An isoleucine on a surface loop sits at the centre of this site, offering both its side chain and its backbone to the binder. The target is a carrier domain-containing protein from Actinomycetes, possibly one domain of it, and the binder is an antibody Fv. Every structure and change in binding here is a computer prediction, not an observation.

Target sequence: MSGIPDHRDEVLQQLTEYIRREIIREADAGGAVELTPDSPLLEWGILNSLNTVRLLAFLRDEWSAVVPPVHITGRHFRDLNSITDLVLSLPRS

Starting design: VH: QVQLQESGGDLVKPGGSLRLSCAASGFTFDEDAYNWVRQAPGKGLEWLSSISGLSLLINYADSVKGRFTISRDNAKNSLYLQMNSLRAEDTAVYYCARDDPEISEYGAMVYWGQGTLVTVSS VL: QSALTQPPSASGSPGQSVTISCTGTSSDFGGFGYVSWYQQHPGKAPKLMIYEVSKRPSGVPDRFSGSKSGNTASLTVSGLQAEDEADYFCSSLTDNLEWVFGGGTKLTVL

Predicted starting complex, target first:
């Protein structure tokens, strides 16, 4: 188990890879939607109530990053940039 | 001023159902996290359920899982607790409570309603 | 529900200090180890007194203070006054994003 990566680019990159692999499941899809840091994950239905739980478990299990319910909001979970900024705002243990 | 008002507490028989409401005013409802907490007569506080902004995360205590359902109606600024299969041990004052990220960045129950009494008795 | 452990009662005379403990597991306190404290007078809703271990909301007197060492959190009430007679509950967000409360401590001002 590692903590939150120190650099924003690494956090963003690992979150992007997780979303593509585990949420979108690009290996199973014929034509992947282009995913950028500003792609609106909630609006496009990429994140929803079912798979947000999986993302939260990833943050907890891989980075020891616990997101309190008060921060589980549409604004913070709108896109990869917002999720990255949220993760970087969490206290390091 | 932030205000929370619970309603819907009543006397019901075991096995019955009841829906509690919590009306919120004085703030934007959509993004806030809410909790239901109960207190049996002469007893301590027991957390029951949380709902995050846009209902993205919903959690329940084991004691109520499968029997109680939390929900929100953002258009009405209202939080609900649907209680089914009620038991005598569900007799309590039920509170709604709201976090405030401007006060606690990592969560705390900052605003509380006055409570509504539910009595489950034969 | 896993409960944080508090003494059931505590007491002190006016002007004295009293400390109420709150003990749990690392999982009970979650990844941040944060604890909050609530005061409840009879027939009233709980009121937040301390959050994030040691911080006070606006309007809470500075004679209320909090601390934590390892898995034991403490609420200290100094300069006890009659109105401090109440029930006190600690609370934490667990690793599973569930809230837990301590069993409560009845503080009596003698």
């Amino acid at each position: 188990m590692s903590g939150i990566p120190d650099h924003r680019d690494e956090v963003l990159q690992q979150l992007t890879e997780y979303i593509r692999r585990e949420i979108i499941r690009e290996a199973d899809a014929g034509g992947a939607v282009e995913l950028t840091p500003d792609s609106p994950l909630l609006e496009w239905g990429i994140l929803n109530s079912l798979n947000t739980v999986r993302l939260l478990a990833f943050l907890r299990d891989e980075w020891s990053a616990v997101v309190p319910p008060v921060h589980i909001t549409g604004r913070h979970f709108r896109d990869l940039n917002s999720i990255t900024d949220l993760v970087l705002s969490l206290p390091r243990s | 001023q932030v205000q929370l008002q619970e309603s819907g507490g009543d006397l019901v028989k075991p096995g019955g159902s009841l829906r509690l409401s919590c009306a919120a005013s004085g703030f934007t409802f959509d993004e806030d996290a809410y909790n239901w907490v109960r207190q049996a007569p002469g007893k301590g506080l027991e957390w029951l359920s949380s709902i995050s902004g846009l209902s993205l995360l919903i959690n329940y205590a084991d004691s109520v899982k499968g029997r109680f359902t939390i929900s929100r109606d953002n258009a009405k600024n209202s939080l609900y607790l649907q209680m089914n299969s009620l038991r005598a041990e569900d007799t309590a004052v039920y509170y709604c409570a709201r976090d405030d990220p401007e006060i606690s960045e990592y969560g705390a129950m900052v605003y509380w309603g006055q409570g509504t009494l539910v009595t489950v008795s034969s | 529900q896993s409960a944080l452990t508090q003494p059931p009662s505590a007491s002190g005379s006016p002007g004295q200090s009293v400390t109420i403990s709150c003990t749990g597991t690392s999982s009970d306190f979650g990844g941040f180890g944060y604890v909050s404290w609530y005061q409840q007078h009879p027939g009233k809703a709980p009121k937040l007194m301390i959050y994030e271990v040691s911080k006070r909301p606006s309007g809470v007197p500075d004679r209320f203070s909090g601390s934590k060492s390892g898995n034991t959190a403490s609420l200290t009430v100094s300069g006890l006054q009659a109105e401090d007679e109440a029930d006190y509950f600690c609370s934490s967000l667990t690793d599973n994003l569930e809230w837990v409360f301590g069993g409560g401590t009845k503080l009596t001002v003698l």

Numbering is sequential along each chain. The prefixes H: and L: mark the antibody's heavy and light chains, and bare names, such as that isoleucine, I72, belong to the target. Each mutant is built from and compared with the template, the best design so far.

H:L56Y, in CDR-H2, is predicted to impair binding. The leucine rests against L42, I72 and T73, whereas the tyrosine mutant cannot be placed reliably. The ring may be too bulky for this spot, and leucine stays.

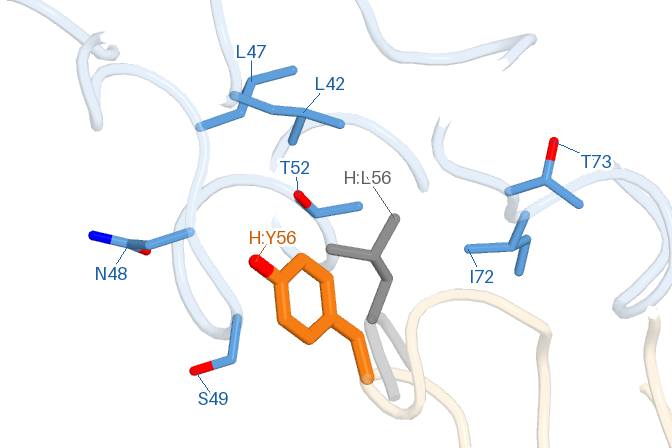
H:L56Y near L42, I72 and T73, with the old side chain gray, the new one orange and target residues blue. Only one of the repeated predictions is pictured each time, with dashes for its possible hydrogen bonds; the text follows the consensus of the predictions, so the two can differ.

With H:Y106R, in CDR-H3, computed binding goes down. The tyrosine lies against P68 and P91, and the mutant's position is uncertain. Aromatic rings pair well with prolines, a fit that a flexible, charged arginine probably cannot match.

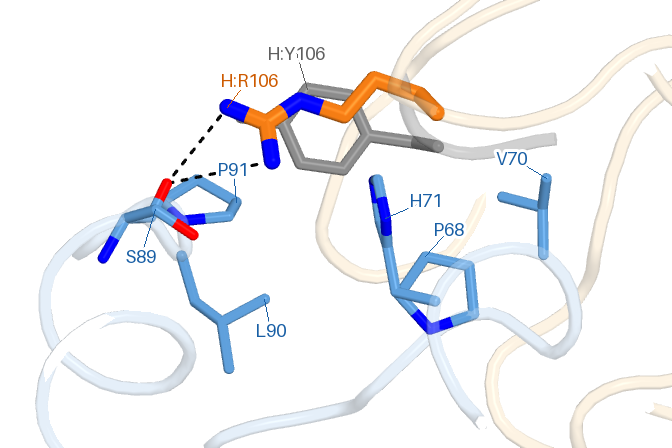
H:Y106R beside P68 and P91.

H:L56T with L:N96R comes out far behind in the prediction. The first swap shortens the side chain that meets L42, I72 and T73. The second puts a positive charge where CDR-L3 grazes R60. Lost packing or repulsion could be responsible, but no dependable pose separates them.

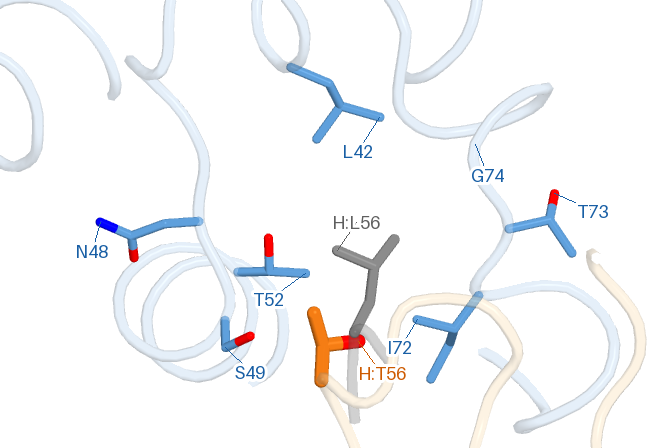
H:L56T near L42, I72 and T73.

L:G31L, in CDR-L1, is predicted to improve binding. Glycine only brushes V66, while leucine reaches S64, and L:D95 now settles against V66. The added side chain seems to cover unused surface at the edge of the site. This mutant becomes the template.

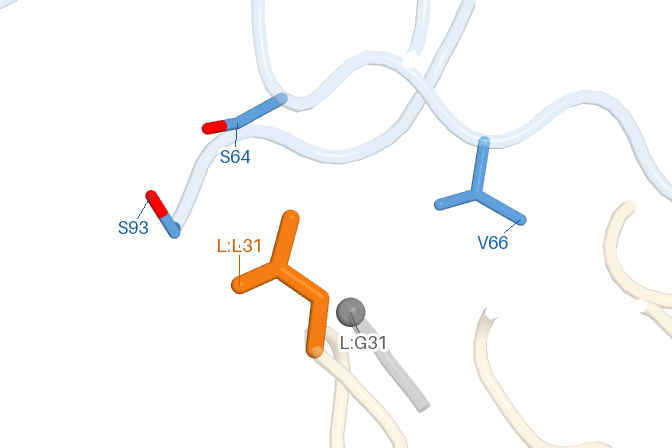
L:G31L with S64, V66 and S93.

After H:L56E, the modelled interaction gets much weaker. Leucine touches L42 and I72 in the template, and the mutant finds no convincing placement. Burying a carboxylate between those hydrocarbon side chains is probably costly.

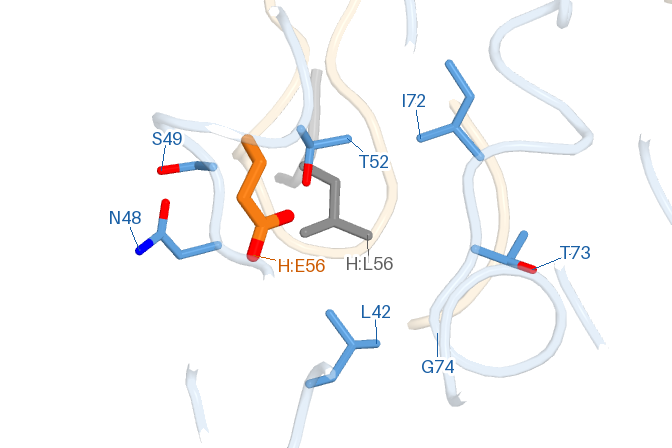
H:L56E laid onto the earlier design's pose, near L42 and I72.

L:F32Y, in CDR-L1, makes computed binding go up sharply. The ring keeps its contacts with V66 and P91, and the residue gains a hydrogen bond to the V66 backbone. Elsewhere, H:E31 closes against G74. The new hydroxyl likely anchors a ring that already fits, and the swap is carried forward.

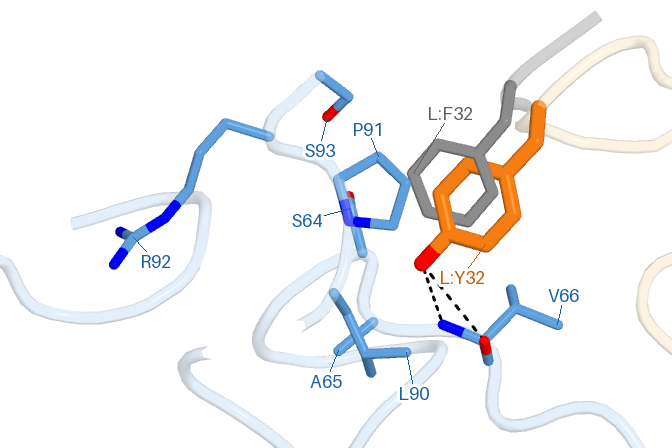
L:F32Y beside V66 and P91.

H:L57Y with L:D95S leaves predicted binding about the same. In CDR-H2, tyrosine extends the leucine's contact with I72 to V53 and L56 on a target helix. In CDR-L3, serine scarcely reaches R60 and V66, which aspartate leans on. A gain may be cancelling a loss, and neither swap is kept.

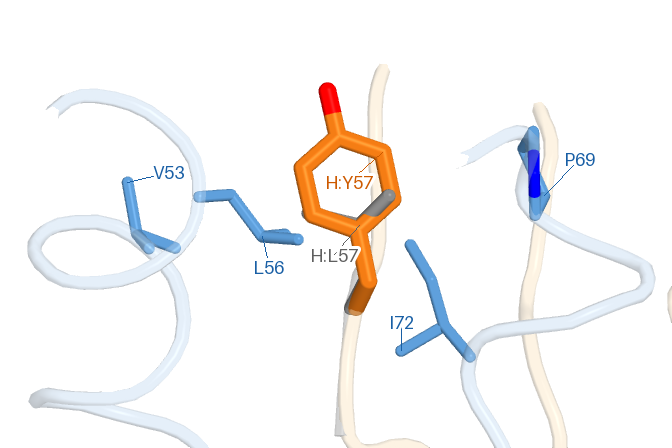
H:L57Y with V53, L56 and I72.

With L:Y32V, the modelled interface deteriorates. Valine still meets P91 but loses both the packing and the hydrogen bond at V66, which L:L31 also leaves. H:Y106 picks up V66 and P68, apparently without making up for valine's short reach.

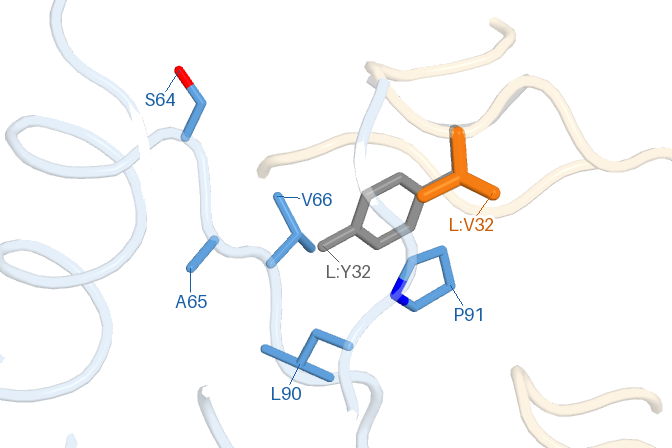
L:Y32V near V66 and P91.

H:E31D, in CDR-H1, comes out level in the prediction. Aspartate gives up packing against G74 but retains T73 and the hydrogen bonds to the G74 and R75 backbone. This suggests that the carboxylate matters more than chain length. The template keeps glutamate.

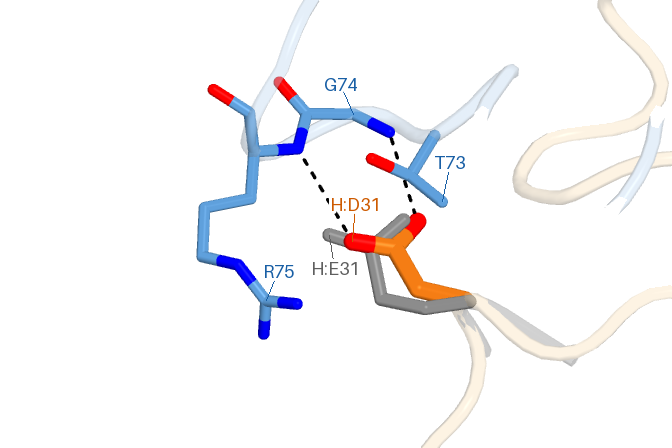
H:E31D beside T73, G74 and R75.

Pairing H:L56I with L:L93V is predicted to impair binding severely. The heavy-chain leucine contacts L42 and I72, the light-chain one contacts P68, and the mutant has no trustworthy pose. Both replacements are hydrophobic but branch nearer the backbone, so shape or reach may matter at either position.

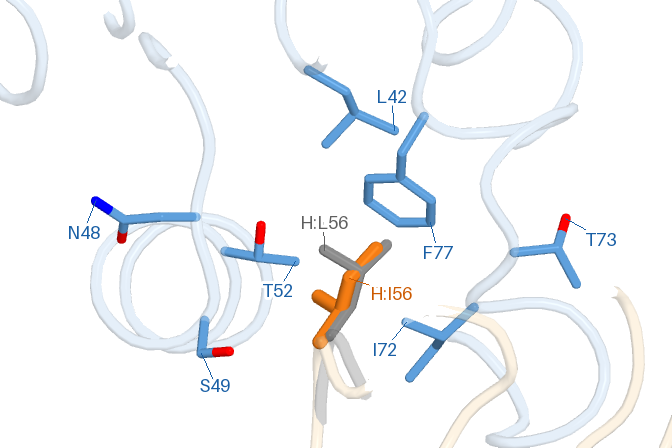
H:L56I near L42, T52 and I72.

For H:L56H with H:Y106R, computed binding goes down steeply. Histidine trades L42 and I72 for N48, S49 and T52, hydrogen bonding to T52 and the N48 backbone. Arginine touches P68 where tyrosine touches P91. The hydrogen bond from H:S52 to the I72 backbone disappears, though H:L54 forms one. The new polar contacts seem a poor exchange, and the arginine, already unfavorable alone, probably contributes.

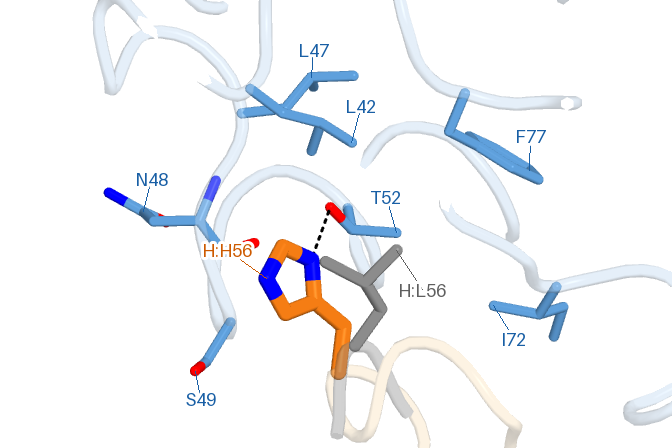
H:L56H among L42, N48, S49, T52 and I72.

H:S55N with H:L56T makes the modelled interaction far weaker. Asparagine loses the serine's faint touch on S49, and threonine sits against S49 instead of L42 and I72. H:L54 shifts onto that pair and abandons G74. The loop appears to rearrange around the missing leucine, although neither swap is isolated.

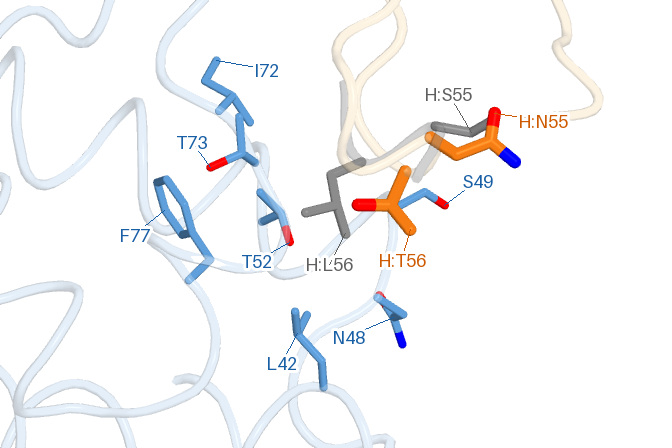
H:L56T and H:S55N near L42, S49 and I72.

H:L57Y with H:Y106W comes out ahead in the prediction. Tyrosine again adds the target's V53 and L56 to the I72 contact. Tryptophan covers V66 and P68 in place of P91, while L:L31 lets go of V66. Broader aromatic coverage of nonpolar surface is a plausible cause, but the share of each swap is unknown. Both enter the template.

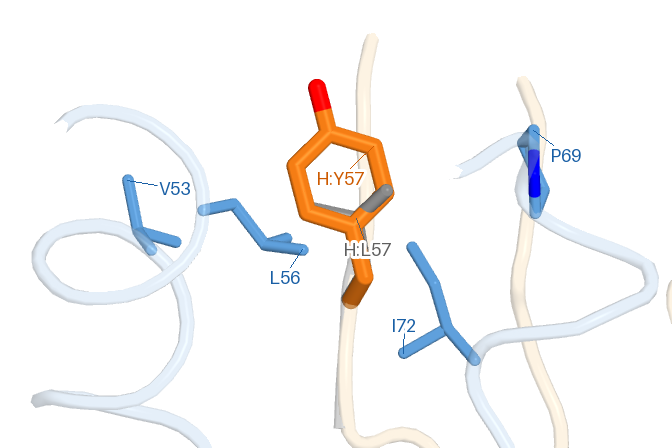
H:L57Y beside V53, L56, P69 and I72.

Under H:E31R with H:Y57W, the modelled interface deteriorates greatly. Arginine merely skims V70 and T73, losing the glutamate's hydrogen bonds to the G74 and R75 backbone. Tryptophan keeps the target's L56 and I72 but exchanges V53 for P69. An arginine side chain cannot accept hydrogen bonds as a carboxylate does, which may explain the drop, though the larger ring could also fit poorly.

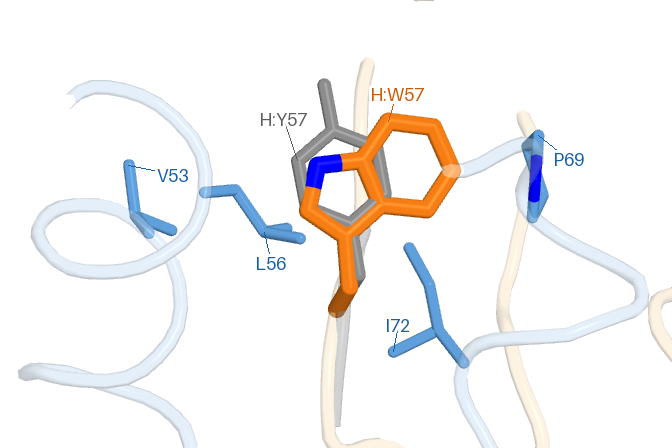
H:Y57W with V53, L56, P69 and I72.

The reversal L:Y32F comes out behind in the prediction. Without the hydroxyl, the ring leaves V66 and lies along P91, R92 and S93. This supports the idea that the backbone hydrogen bond holds the tyrosine in a useful position.

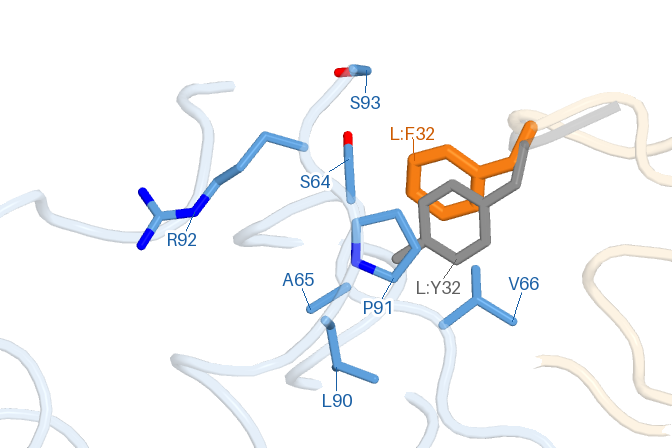
L:Y32F near V66, P91, R92 and S93.

L:D95L weakens the modelled interaction. Although more hydrophobic, leucine hardly meets V66, where aspartate packs. H:Y57 loses V53, L:L31 loses S64 and H:E31 loses T73, while other binder residues gain contacts with P69 and V66. These scattered changes suggest a shifted fit, with no single clear cause.

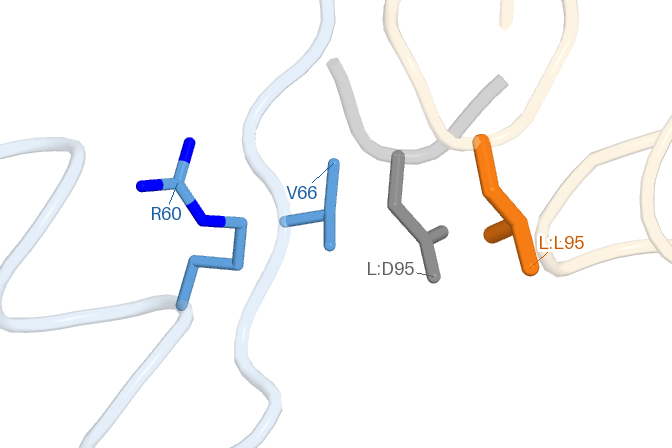
L:D95L beside R60 and V66.

With H:Y57I, computed binding falls a long way. Isoleucine holds V53 and I72 but misses the target's L56. The hydrogen bonds from H:E31 to the G74 and R75 backbone and from H:S52 to the I72 backbone also vanish. The tyrosine may help seat both heavy-chain loops, and it stays.

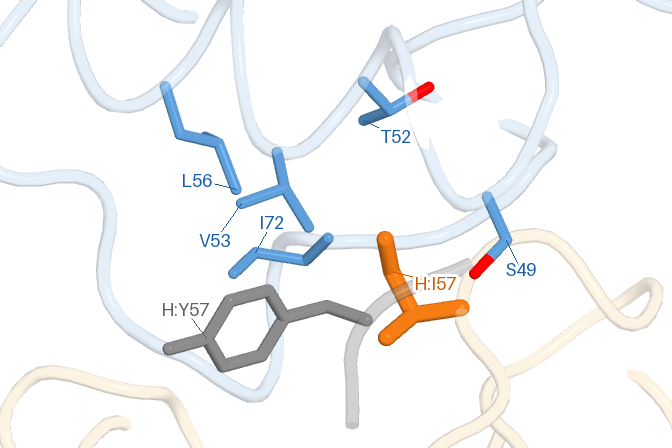
H:Y57I with V53, L56 and I72.

The best design carries H:L57Y, H:Y106W, L:G31L and L:F32Y. It is far ahead of the start in predicted binding, and its interface is modelled with confidence.

Final design: VH: QVQLQESGGDLVKPGGSLRLSCAASGFTFDEDAYNWVRQAPGKGLEWLSSISGLSLYINYADSVKGRFTISRDNAKNSLYLQMNSLRAEDTAVYYCARDDPEISEWGAMVYWGQGTLVTVSS VL: QSALTQPPSASGSPGQSVTISCTGTSSDFGLYGYVSWYQQHPGKAPKLMIYEVSKRPSGVPDRFSGSKSGNTASLTVSGLQAEDEADYFCSSLTDNLEWVFGGGTKLTVL

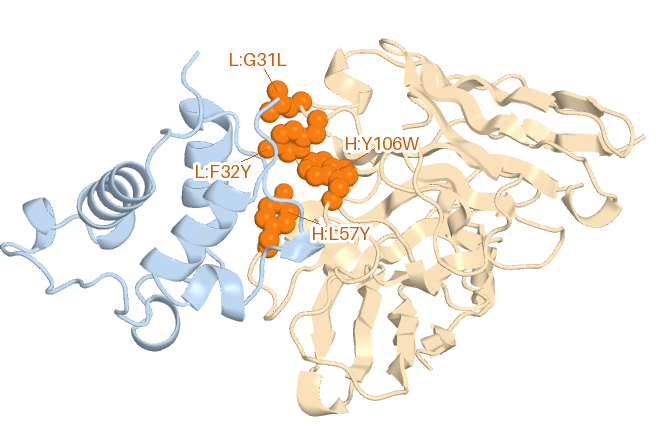
The whole final complex, with the target pale blue, the binder pale orange and side chains that differ from the start as orange spheres.

The predictions favor a binder that covers the target's nonpolar side chains while hydrogen bonding to the exposed backbone between V66 and R75. Around I72, they favor leucine at H:56, against L42, and tyrosine at H:57, reaching V53 and L56 on the helix. H:S52 and H:G53 bond to the I72 backbone and H:E105 to H71, though these positions are untested. At H:31, either acidic residue serves the G74 and R75 backbone.

Around V66, the clearest preference is tyrosine at L:32, which supplies both a ring and a hydrogen bond. Leucine at L:31 adds contact with S64, an aromatic residue at H:106 suits the P68 region, and aspartate is preferred to leucine at L:95.

The predictions argue against replacing H:L56, especially with a charged residue, and against arginine at H:106, isoleucine at H:57 or loss of the L:Y32 hydroxyl. Arginine at H:31 or L:96, tryptophan at H:57, asparagine at H:55 and valine at L:93 are also suspect, but only on the evidence of paired swaps.